Mutational analysis of a nanobody designed against PTS sugar transporter subunit IIA

The target is PTS sugar transporter subunit IIA from Enterobacterales.

Target sequence: MPRTEAAASPVPLMAPSLVLLDEAIPDKYEAIKRLTDNLALHQRAVSGPEAERAIWQREACFSTALGFSVAVPHCKSDAILQNSLSVLRLAAPLPWGDGVDVQLVMMLTLNTQGQTEHMRIFSALARRLMHPAFREQLMHAPTPEALVAFLGAELGG

Starting nanobody, numbered sequentially along the chain: QVQLVESGGGLVQPGGSLRLSCAASGITIDNKAVGWYRQAPGKQRELVARSFSSDIINYADSVKGRFTISRDNDKSTVYLQMNSLKPEDTAVYYCNIKNIFSFDPADAQSWGQGTQVTVSS

Backbone model:
Amino acid sequence: MPRTEAAASPVPLMAPSLVLLDEAIPDKYEAIKRLTDNLALHQRAVSGPEAERAIWQREACFSTALGFSVAVPHCKSDAILQNSLSVLRLAAPLPWGDGVDVQLVMMLTLNTQGQTEHMRIFSALARRLMHPAFREQLMHAPTPEALVAFLGAELGG
Amino acid sequence: QVQLVESGGGLVQPGGSLRLSCAASGITIDNKAVGWYRQAPGKQRELVARSFSSDIINYADSVKGRFTISRDNDKSTVYLQMNSLKPEDTAVYYCNIKNIFSFDPADAQSWGQGTQVTVSS
């Protein structure tokens, strides 16, 4: 096994541990908290509350709902230790603001450094989300591993 | 500099129609949420219609079936066709463009100056 001290292996943007499927969540606040606590649990953020605050700094400006059951909360913050794309698939739709209900929450959290490639992936995700077939694959992925594999193939990441 | 200029407002009788336009300069509207909001005196600004794409459109319940939002990305222009107007539609109408994917709240949205719509006999 090669040593990584001189050239550390990159932590992937997406991982099965960041995918939460078919959870019953009562509102937007609890959905964001669930996702940001999960980041901290997996050492992707310095703490759940700090990541949560960063997400709300953006979300409070206006809702990140896209209008067809998907929201894309995101932040760029020093609270983020490893750039991460997290997915929460909800058991039932819930309001995300602007009169829009969502059932799929895709949260992108970036450290303030080295973000250019991951910004491109976010743009690619935005374009793919416009296609109903892409959204259906996310809604019906049977496991976190299957969902991550699908996103990797579609987004090049 | 981003500027949004609304036009097409005015005085109209109940049952009449108006077409609002919003010309955006200094910004493209591709991949951006565009919308119309309105504010009557003494009330909070409320969403009327929002388009993220030609296929992703949301309307306030009070205007469904009467108003139609559309966009021309090549001209960076947003429209609101308003039919079967009612006195309760009287308000200042504002154009709004949001970059939902922006990380910078200061640059994430732009508002127009507003255009008055008055529906009365």

All structures described here, and all gains, losses and neutral effects, are computed rather than measured.

(1) Predicted binding strength for the A108R variant is about level with the reference, here the starting nanobody. In CDR3, A108 rests against target F62. Arginine keeps this contact and reaches target R58 and C61, but brings its positive charge close to that of R58, and backbone hydrogen bonds from binder residues 100–102 are lost. The added packing and these costs may cancel, and the mutation is not retained.

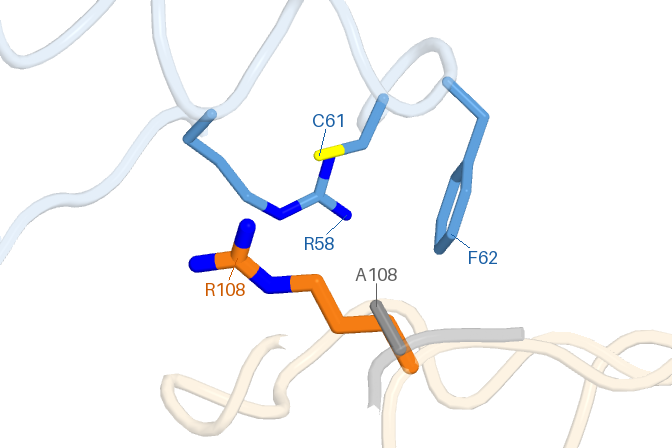
A108R is shown with target R58, C61 and F62, with the old side chain in gray, the new one in orange and target residues in blue. These views use one predicted model apiece and draw its polar contacts as dashes; the text follows the consensus of the predictions, so the two can differ.

(2) Together, F52Y and K98Y are a predicted loss for binding. In CDR2, F52 lies against target L66 and M130; tyrosine gives up M130, contacts A65 through G67 and hydrogen-bonds to the A65 backbone. In CDR3, Y98 keeps the lysine's contact with target F62 and adds a hydrogen bond to R58, while binder F101 loses its backbone bond to target H74. The new polar contacts apparently fail to offset the losses, and neither mutation is kept.

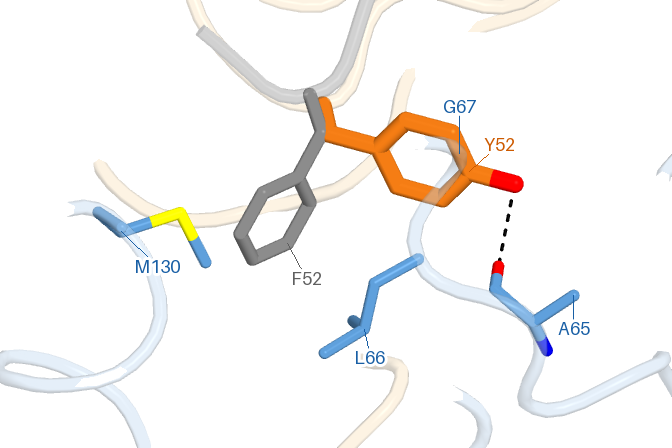
F52Y is shown with target A65, L66, G67 and M130.

(3) The binder carrying F52A and N58L, both in CDR2, is a weaker predicted binder than the reference. Alanine is too short to maintain the contacts of F52 with target L66 and M130. Binder position 58 only grazes target G67 and V100 as either asparagine or leucine. Removal of the aromatic ring is the likelier cause, although it is not tested alone, and both mutations are discarded.

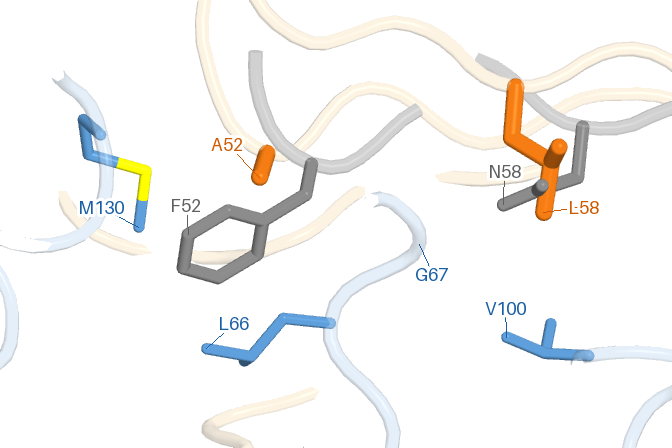
F52A and N58L are shown with target L66, G67, V100 and M130.

(4) The R50W/N99L variant is expected to bind far less tightly than the reference. R50, in CDR2, forms a salt bridge with target D98 and a hydrogen bond to the A65 backbone. Tryptophan forms neither, instead meeting target L66 and M130 and bonding to the L66 backbone. In CDR3, the marginal contacts of N99 give way to leucine packing against target F62 and a backbone bond to R58. The pose shifts, possibly because the charge pair no longer anchors it, and the reference stands.

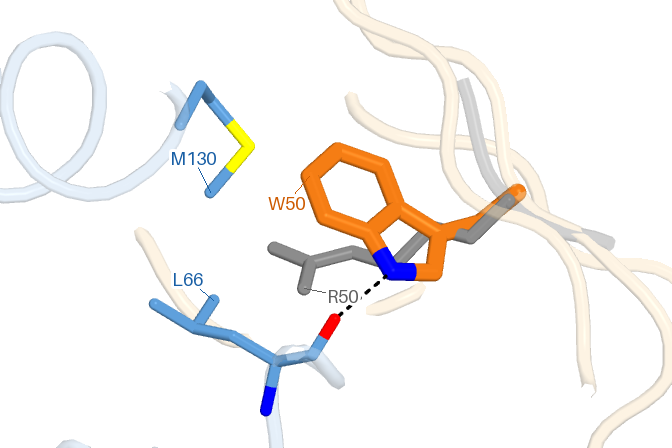
R50W is shown with target L66 and M130, with the old binder superposed on the new pose.

(5) The computed effect of N99P and F103L, both in CDR3, is detrimental. F103 occupies a broad site formed by target H74, C75, K76, L110, M119 and F122, of which leucine retains only C75 and K76. P99 settles against target F62, but the pose moves and binder R50 loses its salt bridge. An underfilled site at 103 is a plausible cause, though proline may contribute, and neither is retained.

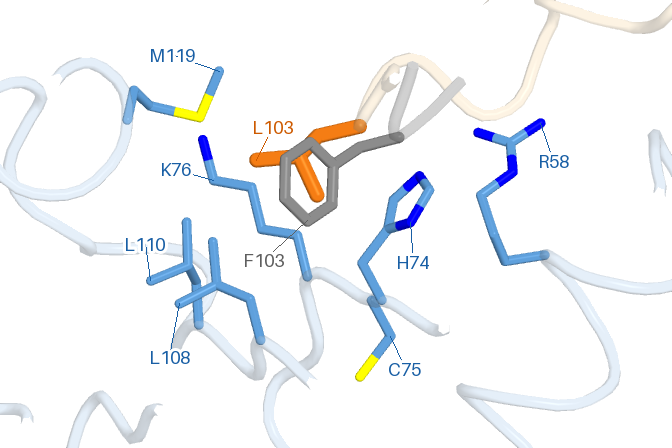
F103L is shown with target R58, H74, C75, K76, L108, L110 and M119.

(6) Predicted binding strength for the N31L variant is higher than for the reference. N31, in CDR1, has no persistent target contact, whereas leucine lies against the helical residues A126, R127 and M130. The neighboring binder residue D30 also gains a salt bridge with target R127. Covering this largely nonpolar patch and adding a charge pair appear to outweigh the loss of the backbone bond between binder F101 and target H74. The variant becomes the reference.

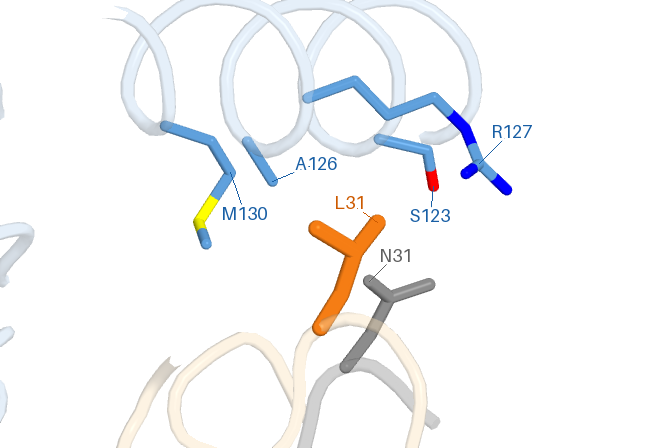
N31L is shown with target S123, A126, R127 and M130.

(7) The combination of L31F and N99R is a modelled loss for binding. Phenylalanine keeps target R127 and M130 but not A126, and binder D30 no longer pairs with R127. R99, like the asparagine, only skims target R58 and F62. The ring may fit the helix less well than leucine, although a cost of placing arginine near target R58 cannot be excluded. Both mutations are dropped.

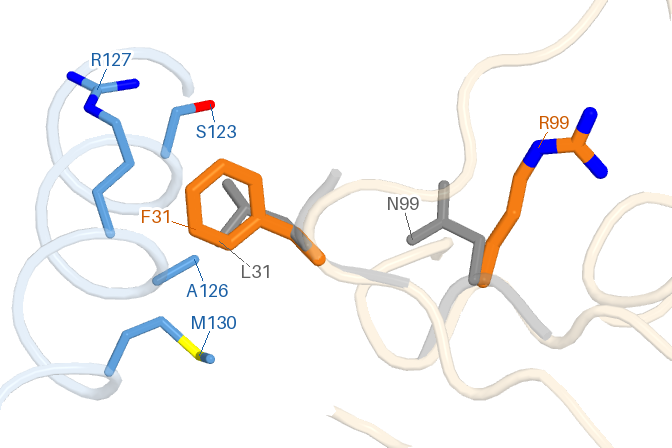
L31F and N99R are shown with target S123, A126, R127 and M130.

(8) With S53I and I100P, the nanobody is a stronger predicted binder than the reference. In CDR2, isoleucine turns a glancing contact with target M130 into nonpolar packing. In CDR3, proline preserves the backbone bond to target R58 and the contact with L66, but loses T64 and the bond to H74. Binder F52 moves from target F68 and M130 to D98 and V100. Better burial of M130 or a stiffer CDR3 could explain the gain; the two are not separated, and both mutations enter the reference.

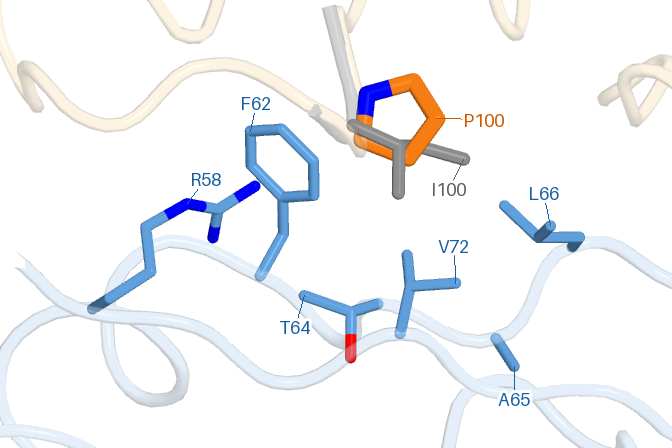
I100P is shown with target R58, F62, T64, A65, L66 and V72.

(9) The S54Y/P105T variant is expected to bind about as well as the reference. S54, in CDR2, sits against target G67 and F68 and hydrogen-bonds to the G67 backbone. Tyrosine extends to target A126, L129 and M130 and bonds to the backbones of L66 and A126. In CDR3, T105 adds target R58 to the proline's contact with C61. However, binder L31 and I53 both lose M130, suggesting that tyrosine partly displaces existing packing. The reference is unchanged.

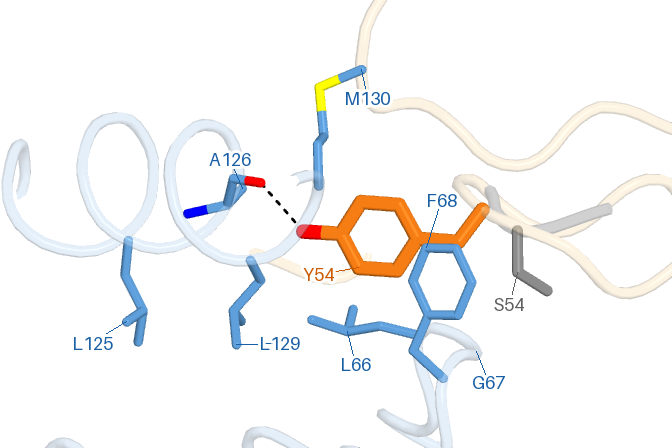
S54Y is shown with target L66, G67, F68, L125, A126, L129 and M130.

(10) The computed effect of I53L and S54D is strongly detrimental. Leucine keeps target M130 and adds F68, but aspartate makes no lasting target contact, forfeiting the serine's hold on G67 and F68. Binder F52 also leaves target D98 and V100. A carboxylate may be poorly suited to this uncharged stretch of loop, and neither mutation is carried forward.

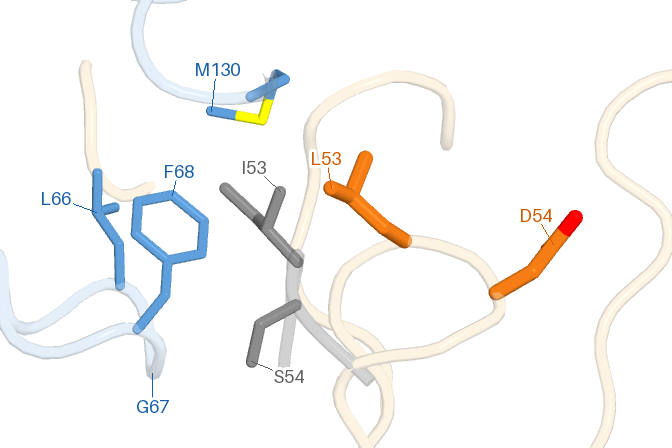
I53L and S54D are shown with target L66, G67, F68 and M130.

(11) Predicted binding strength for S54D alone is lower than for the reference. Here aspartate stays against target G67 and F68, with a hydrogen bond to the backbone of F68 instead of G67, while binder I56 loses G67. The cost may lie in stripping water from a charge that has no counter-charge. The loss is smaller than in variant 10, suggesting that I53L adds a penalty there. S54 is retained.

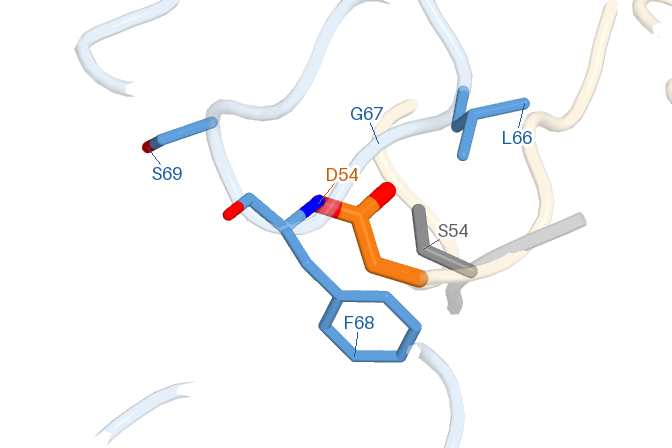
S54D is shown with target L66, G67, F68 and S69.

(12) F103T is a predicted loss for binding. Threonine still reaches target H74, K76 and M119, but not C75, L108, L110 or F122, and the backbone bond from binder F101 to target H74 is lost. This single mutation supports the inference from variant 5 that the site needs a large hydrophobic side chain. F103 stays in the reference.

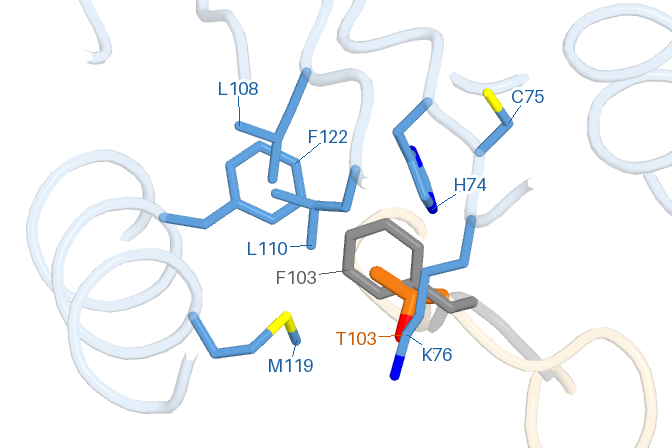
F103T is shown with target H74, C75, K76, L108, L110, M119 and F122.

(13) The nanobody with I53K is a far weaker predicted binder than the reference. Lysine still lies along target M130 and hydrogen-bonds to its backbone. However, binder S54 loses its bond to target G67, and binder F52 trades target D98 and V100 for F68 and M130. A flexible, charged side chain probably supports this part of CDR2 less well than β-branched isoleucine, which is kept.

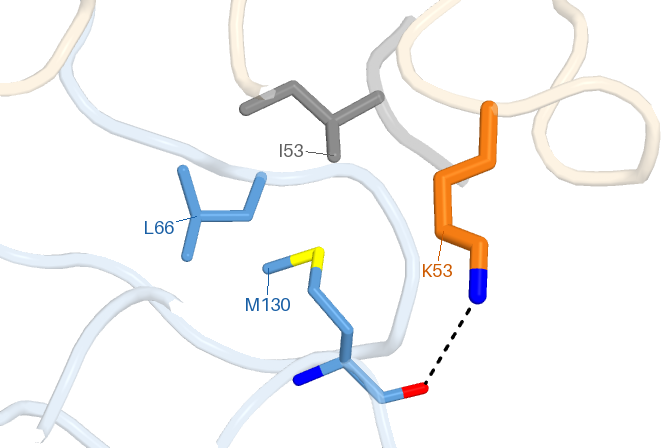
I53K is shown with target L66 and M130.

(14) The A33I/P105I variant is expected to bind more tightly than the reference. In CDR1, A33 has no stable target contact, and isoleucine only brushes target A65. In CDR3, I105 contacts target R58 as well as C61. Binder I53 also gains packing against target L66 and F68 and a backbone-to-backbone bond with L66. Since T105 also reaches R58 in variant 9 without a net gain, the closer CDR2 fit may matter, but neither mutation can be credited alone. Both join the reference.

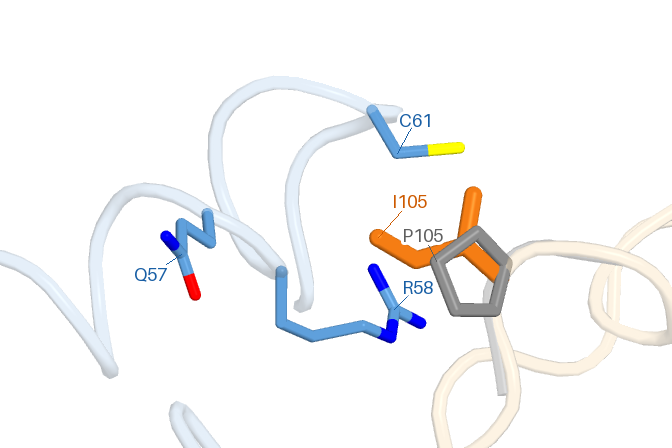
P105I is shown with target Q57, R58 and C61.

(15) The computed effect of R50N and F103H is strongly detrimental. Asparagine loses the salt bridge to target D98 and finds no steady replacement. Histidine retains target H74, C75, K76 and F122 and adds H118, but gives up L108, L110 and M119, suggesting that a smaller, polar ring is a poor substitute. Binder I53 also loses its backbone bond to target L66. Two separate anchors appear weakened at once, and the variant is discarded.

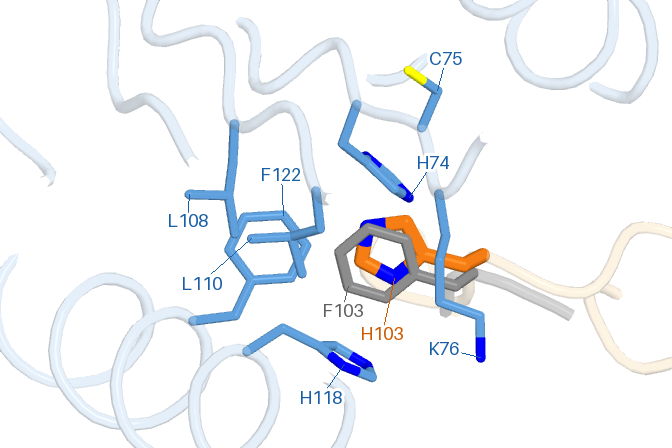
F103H is shown with target H74, C75, K76, L108, L110, H118 and F122.

(16) Predicted binding strength for the S54V/F103Q variant is far lower than for the reference. Valine touches only target F68, losing the serine's contact with G67 and backbone bond to L66. Glutamine keeps only target H74 and M119, consistent with a polar side chain leaving the hydrophobic site unfilled. The share of each mutation is unresolved, and neither is kept.

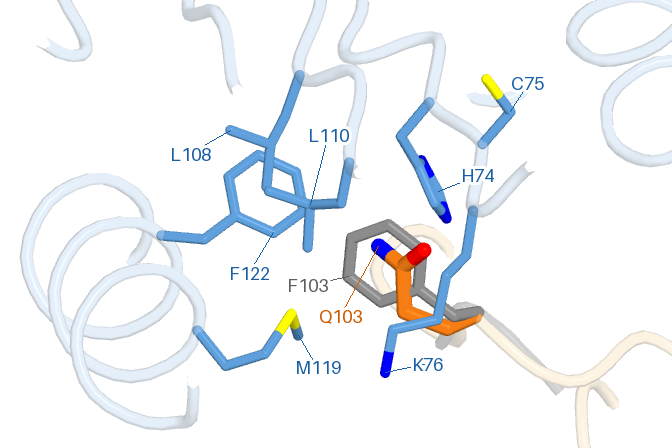
F103Q is shown with target H74, C75, K76, L108, L110, M119 and F122.

The best design overall is variant 14, which carries N31L, A33I, S53I, I100P and P105I. It is predicted to bind far better than the starting nanobody, and its interface is modelled with confidence.

Final sequence: QVQLVESGGGLVQPGGSLRLSCAASGITIDLKIVGWYRQAPGKQRELVARSFISDIINYADSVKGRFTISRDNDKSTVYLQMNSLKPEDTAVYYCNIKNPFSFDIADAQSWGQGTQVTVSS

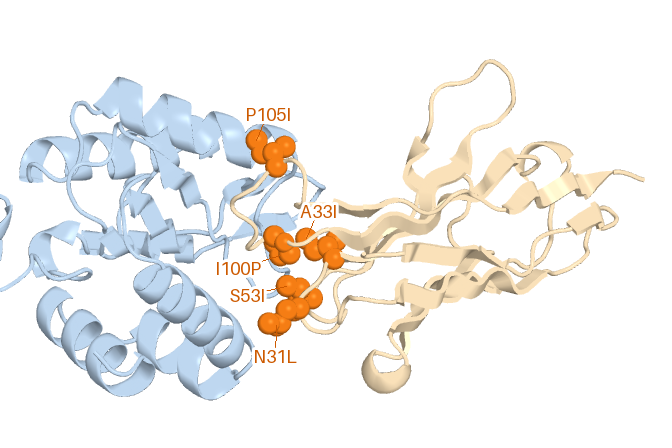
The final complex is shown with the target in pale blue, the binder in pale orange and the side chains that differ from the start as orange spheres.

The predictions favor a binder that covers the target's nonpolar surfaces and pairs its charges at D98 and R127. In CDR3, F103 fills the site around target H74, L108, L110, M119 and F122, while F101 covers target L66, V72, F122 and A126. The backbone of binder residues 99–102 bonds to target R58 and H74, with proline accommodated at 100. Binder K98 and A108 lie against target F62, and I105 against R58 and C61.

In CDR1 and CDR2, the models favor aliphatic side chains, L31 and I53, around target M130, the aromatic F52 against target L66, and the small, neutral S54 beside target G67 and F68. Binder R50 and D30 supply the salt bridges to target D98 and R127, respectively.

The predictions argue against smaller or polar residues at binder position 103, lysine at 53 and aspartate at 54. Replacing R50 or F52 also appears unfavorable, although each is tested only alongside another mutation. Added contacts bring no predicted benefit where they crowd like charges together or displace packing already in place.